The target was a DinB-like domain-containing protein from Bacillales: MNTKEILLLQLSACHTQNTWFVSLINSINGLTEEQAIWKPNETTNSIVEITNHLIYYNQRFLNRFKDIKNAKVTENNTFRSVEGRNWDATVKQINEIMSEWNKAVKEADEKKLDNWASEIAHLTIHTTYHTGQILYIRKLQGSWNSEEGVRG

The starting design was a 91-residue minibinder: QKTLKEKLLEEFEKIAKDLKKDEDFKELSDDEKKKIMSTLAYYLEKALEAKEQGNTAGEMYYLEKMSDYAENNIEDVKIADRIFNLRFILR

Here is the predicted structure of the unmutated complex.
Amino acid sequence: MNTKEILLLQLSACHTQNTWFVSLINSINGLTEEQAIWKPNETTNSIVEITNHLIYYNQRFLNRFKDIKNAKVTENNTFRSVEGRNWDATVKQINEIMSEWNKAVKEADEKKLDNWASEIAHLTIHTTYHTGQILYIRKLQGSWNSEEGVRG
Amino acid sequence: QKTLKEKLLEEFEKIAKDLKKDEDFKELSDDEKKKIMSTLAYYLEKALEAKEQGNTAGEMYYLEKMSDYAENNIEDVKIADRIFNLRFILR
């Protein structure tokens, strides 16, 4: 298995394909706006806030990978809500970013992927870490269907 | 022959010189200029310390802190991109 194949495995597992852990798209599927903004307590980020954080890092690295300018961001809290973006738009945006990552890795040459392997691998670890938090919040609020999960 | 660390520090010095000539940067107060330069240098120092210890995760962490700071505090996109690209000198 070469670098490209390993990175595509990680992108698929963290985004769309359940393996022995739940992927991001399956963790957020079926959530309403009310469920996405719900917080277990005042110190815990909501699912939408966690998803905004994932958008921030996955988009900024994707832009750098594609030589696209990143917008200047003055807000220090990467979990904070983005003005004018509701839950449906947030889901659409993270799915588009992660789908574009898959396309970008498929199309990149092997030398570029060897140079970027650590960054891309880290992004998939980071996405999976936060997907675990999303599942835990859904279990606390009662919105997780165990039949969409994995036996472990 | 120059080490990878020496090559990286030379590139950072070139970036610092170009930043000092940048029109938007020149309009900042002396305190703001000093804060930007010291913050970039601090993150780079921490990344290089992590690399010397074999701490790849720490190296990546501080390089991202440096790059994120640069993108949000430096107006010249090309300078911010050069800061991100410092990591490839180490590879």

The site on the target combined a helical stretch bearing Y56, R60, F61 and R64, the lysine-rich loop that follows it, and a second helical stretch from N115 to H122. The binder faced it with helices 4 and 5, the loop between them and its C-terminus. All structures and binding effects described here were predicted by computation, not measured.

The first design, D81K, was predicted to bind more tightly than the start. In binder helix 5, D81 had made no steady contact, whereas lysine formed a salt bridge with target D67. Placing a positive charge in place of a negative one near this acidic loop residue probably explained the gain, although binder F84 lost its packing against target F61. This design became the running best.

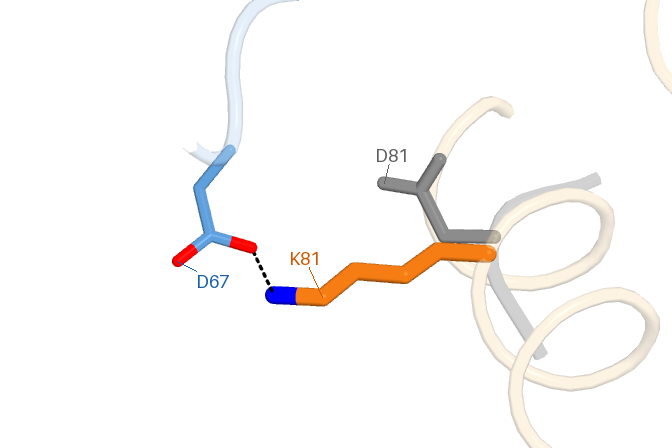
D81K beside target D67, with the old side chain in gray, the new one in orange and the target in blue. In every panel, a dashed line is a polar contact in that particular model; the discussion ignores those that don't recur across predictions.

I74V, in the loop between binder helices 4 and 5, was predicted to be neutral. Neither side chain touched the target steadily, so removing a methyl group apparently mattered little. The mutation was not kept.

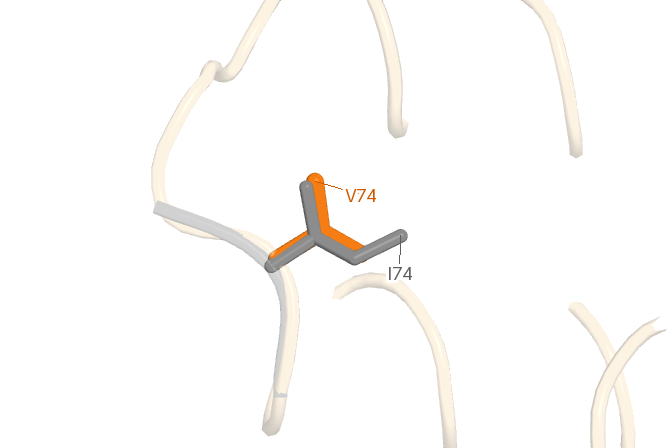
I74V, with no target residue near enough to be drawn.

Combining D68A, R87Y and F88W gave a much poorer predicted binder. Binder D68 had hydrogen-bonded to target Y56 and paired with R60, while binder R87 had paired with target E119, and binder F88 had rested on target N115 and W116. The variant could not be placed reliably on the target, so lost charges and added bulk could not be told apart as causes.

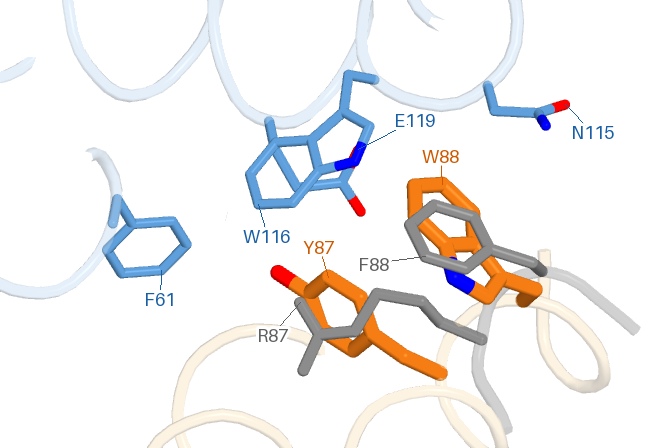
F88W and R87Y with target F61, N115, W116 and E119.

F84D was predicted to destabilize the complex severely. The phenylalanine, in binder helix 5, had packed against target R64 and W116. Aspartate only grazed them, the binder shifted, and its R91 lost a hydrogen bond to target S118. A short, charged group was probably a poor substitute for a broad nonpolar ring, even beside an arginine.

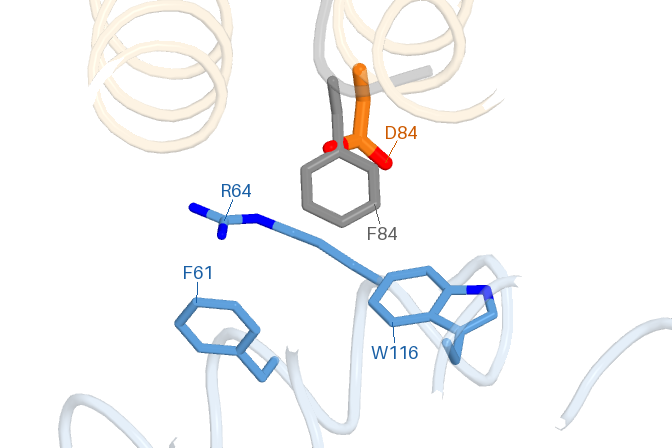
F84D with target F61, R64 and W116.

With E32K, F88L and R91K, predicted affinity was essentially unchanged. Position 32, in binder helix 3, made no steady contact either way. L88 kept the packing on target N115 but not W116. The terminal K91 still bonded to target S118 and E119, and packed on N115 instead of hydrogen-bonding to its backbone. Binder D68 also gained a salt bridge to target R64. The changes may have offset one another, and none was retained.

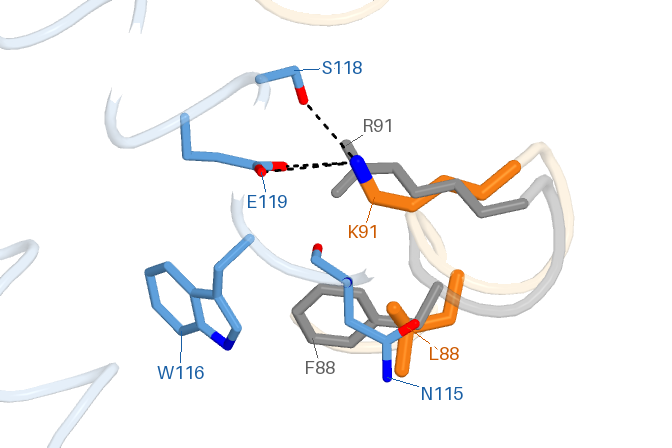
R91K and F88L with target N115, W116, S118 and E119.

Predicted affinity was higher for the design carrying K33Q, D68V and R91K. Position 33 stayed out of contact. V68, in helix 4, gave up the aspartate's bonds and only brushed target Y56, R60 and R64, while K91 kept the bonds to target S118 and E119 but not to the N115 backbone. Nearby contacts rearranged: binder E75 switched its salt bridge from target K72 to K69, which also bonded to the backbone of binder I74. This new fit against the target loop may have helped, but no single mutation could be credited. All three entered the running best.

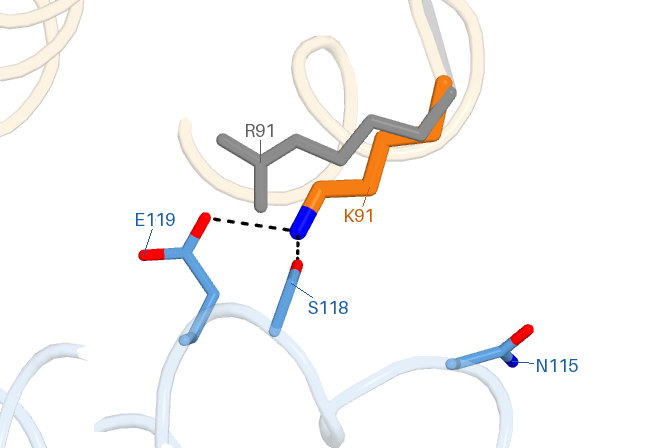
R91K with target N115, S118 and E119, the old binder overlaid on the new pose.

Q53A made no appreciable difference to predicted binding. Neither residue at this position in binder helix 3 engaged the target steadily, and the running best stood.

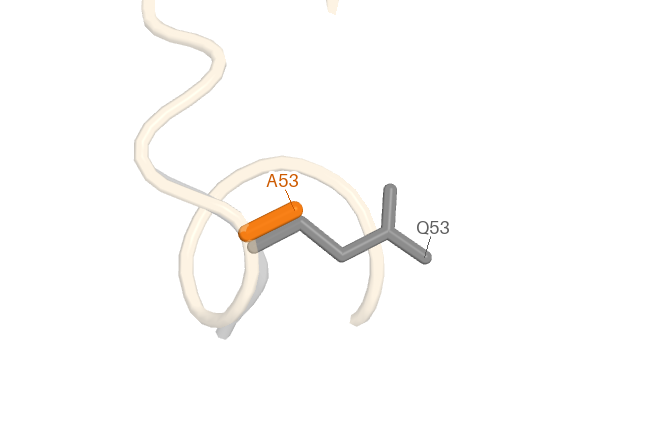
Q53A, with no target residue within drawing range.

The E71F design was predicted to bind far more weakly. From binder helix 4, the glutamate had formed salt bridges with target R60 and R64 and a hydrogen bond with N70. Phenylalanine could supply none of these, and no dependable model of the complex emerged. The arginines appeared to need an acidic partner here.

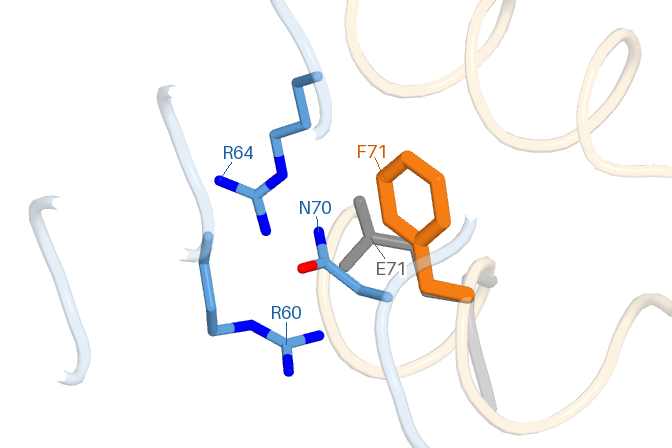
E71F overlaid on the earlier pose, with target R60, R64 and N70.

Together, V68F, K81L and R87K were predicted to be strongly deleterious. The binding mode became uncertain, so only the old contacts offered clues. Leucine could not preserve the salt bridge from binder K81 to target D67, lysine might have reached target E119 less well than R87 had, and a ring at binder position 68 might have crowded target Y56 and R60.

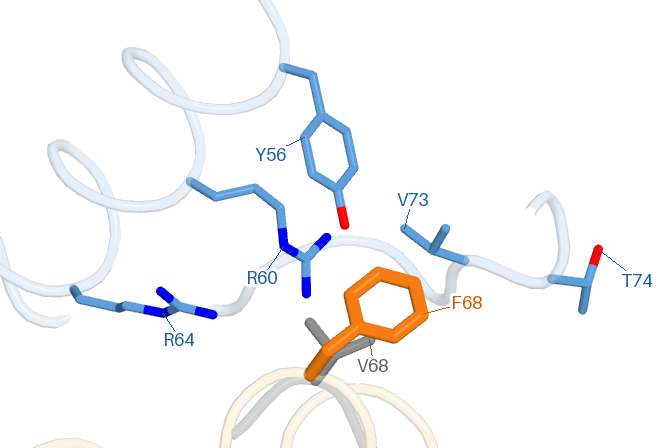
V68F overlaid on the earlier pose, with target Y56, R60, R64, V73 and T74.

Predicted affinity was much lower with E64D, N72H and K91M. Binder E64 had packed on target Y57 and F61 and paired with R64, and binder N72 had hydrogen-bonded to the backbone of target V73. Aspartate shortened the first side chain, histidine enlarged the second, and methionine removed the charge that binder K91 had offered target E119. With no trustworthy bound structure, any of these could have been responsible.

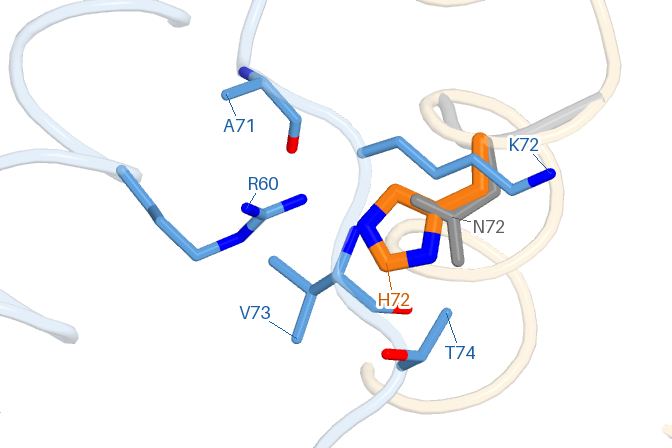
N72H overlaid on the earlier pose, with target R60, A71, K72, V73 and T74.

V68P, R87W and K91R also yielded a far poorer predicted binder. Its position on the target was unresolved. Proline lacks the backbone NH needed within a helix and may have distorted binder helix 4, while tryptophan could not replace the salt bridge from R87 to target E119. K91R, which restored the starting residue, was a less likely cause.

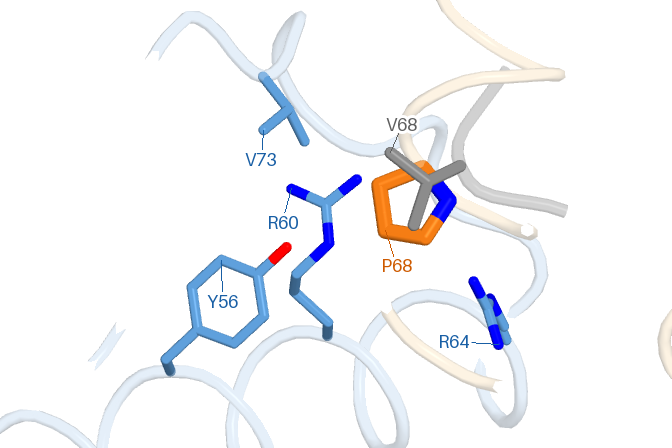
V68P with target Y56, R60, R64 and V73.

F84Q was predicted to weaken binding greatly. In the running best, the binder's phenylalanine packed on target F61, R64 and W116, but glutamine retained only R64. The salt bridge from binder E75 to target K69 also disappeared. Since this uncharged replacement fared badly, as aspartate had, the loss of packing against the target's aromatic rings seemed the common cause.

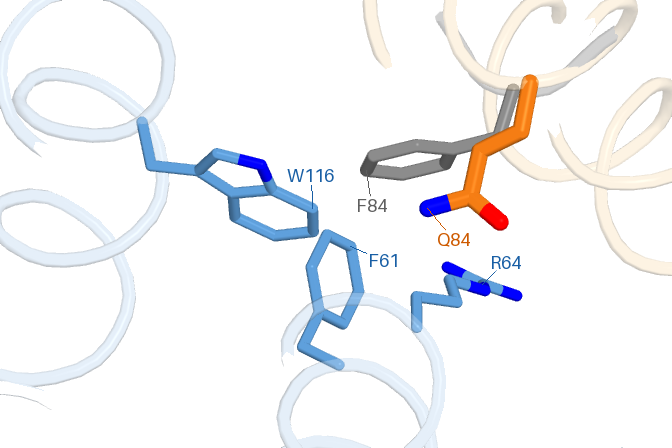
F84Q with target F61, R64 and W116.

N72L was predicted to destabilize the complex markedly. The asparagine, in binder helix 4, had lain against target K72 and hydrogen-bonded to the backbone of V73. Leucine is similar in size but has no polar group, and the variant found no convincing placement. The amide's bond to the target backbone was therefore probably important.

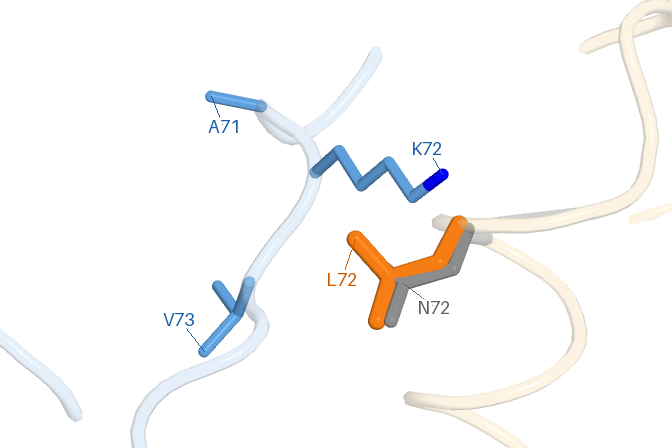
N72L overlaid on the earlier pose, with target A71, K72 and V73.

A design with V68W, E71Y and E75T was predicted to bind much more weakly. It removed the binder carboxylates that had paired with target R60, R64 and K69, and put large rings on helix 4. How it would sit on the target was unclear. The result agreed with E71F, although the other mutations may have contributed.

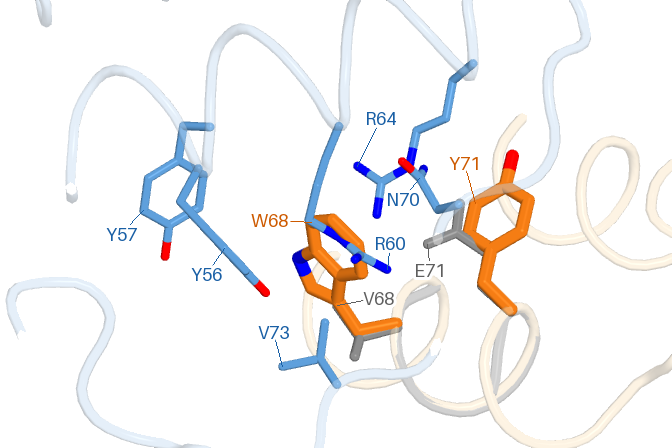
E71Y and V68W overlaid on the earlier pose, with target Y56, Y57, R60, R64, N70 and V73.

The combination of I74E, E75D and F84S was predicted to be highly deleterious. In the binder loop, D75 still paired with target K69, but the backbone hydrogen bonds from positions 74 and 75 to that residue were gone. S84 scarcely reached target R64 and lost F61 and W116. Given the earlier single mutations at position 84, the missing ring was the likeliest cause.

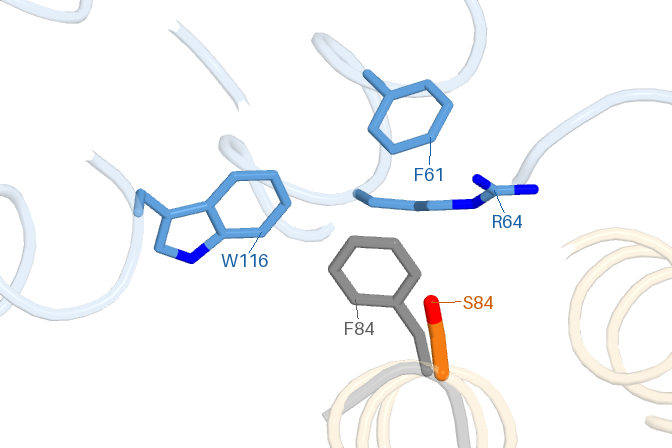
F84S with target F61, R64 and W116.

S67A, V77L and F88L together were predicted to stabilize the complex. Binder position 67 only skimmed target R64, before and after. In helix 5, V77 had packed on target K69 alone, whereas the longer leucine also covered D67 and I68. L88 touched target N115 but not W116, and binder R87 and K91 both gained hydrogen bonds to the N115 backbone. The broader packing of L77 was a plausible source of the gain, though it was not tested alone. This design became the running best.

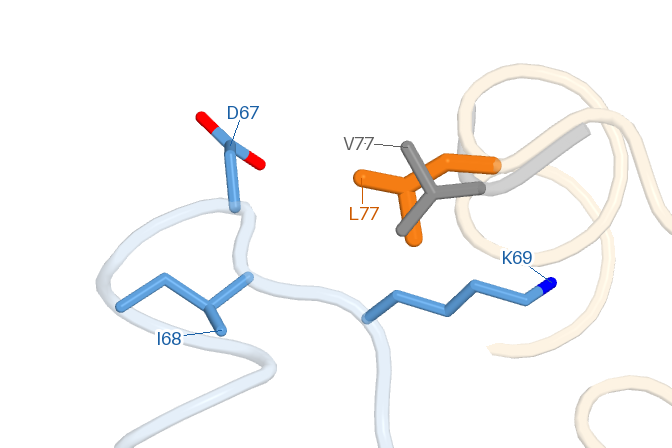
V77L with target D67, I68 and K69.

The best design overall thus carried K33Q, S67A, D68V, V77L, D81K, F88L and R91K. Its interface was modelled with confidence, and its predicted affinity was much higher than that of the start. Its sequence was: QKTLKEKLLEEFEKIAKDLKKDEDFKELSDDEQKKIMSTLAYYLEKALEAKEQGNTAGEMYYLEKMAVYAENNIEDLKIAKRIFNLRLILK

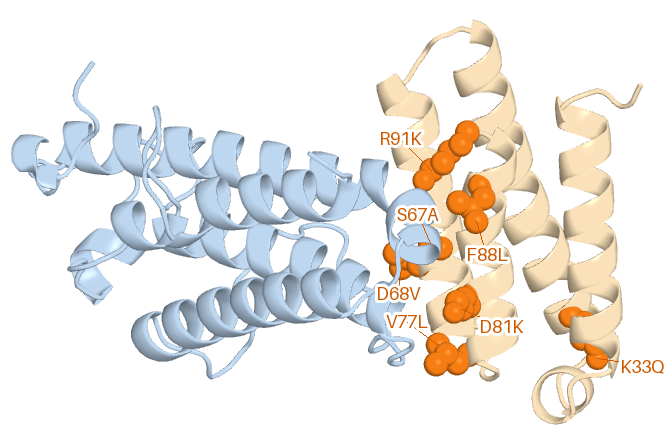
The final complex, with the target in pale blue, the binder in pale orange and side chains that differ from the start as orange spheres.

On the clearest evidence, from single mutations, the predictions favored a binder with an aromatic ring at position 84 against target F61, R64 and W116, an acid at 71 for target R60 and R64, an amide at 72 for the target V73 backbone, and a positive charge at 81 for target D67. With less certainty, they favored leucine at binder position 77 against the target loop, glutamate at 64 for target R64, and basic residues at 87 and 91 for target E119. Valine at binder position 68 and leucine at 88 were accommodated. The predictions disfavored polar replacements at 84, aromatic ones at 71 and leucine at 72. Large rings or proline at 68 appeared only in much weaker predicted binders, though always alongside other mutations.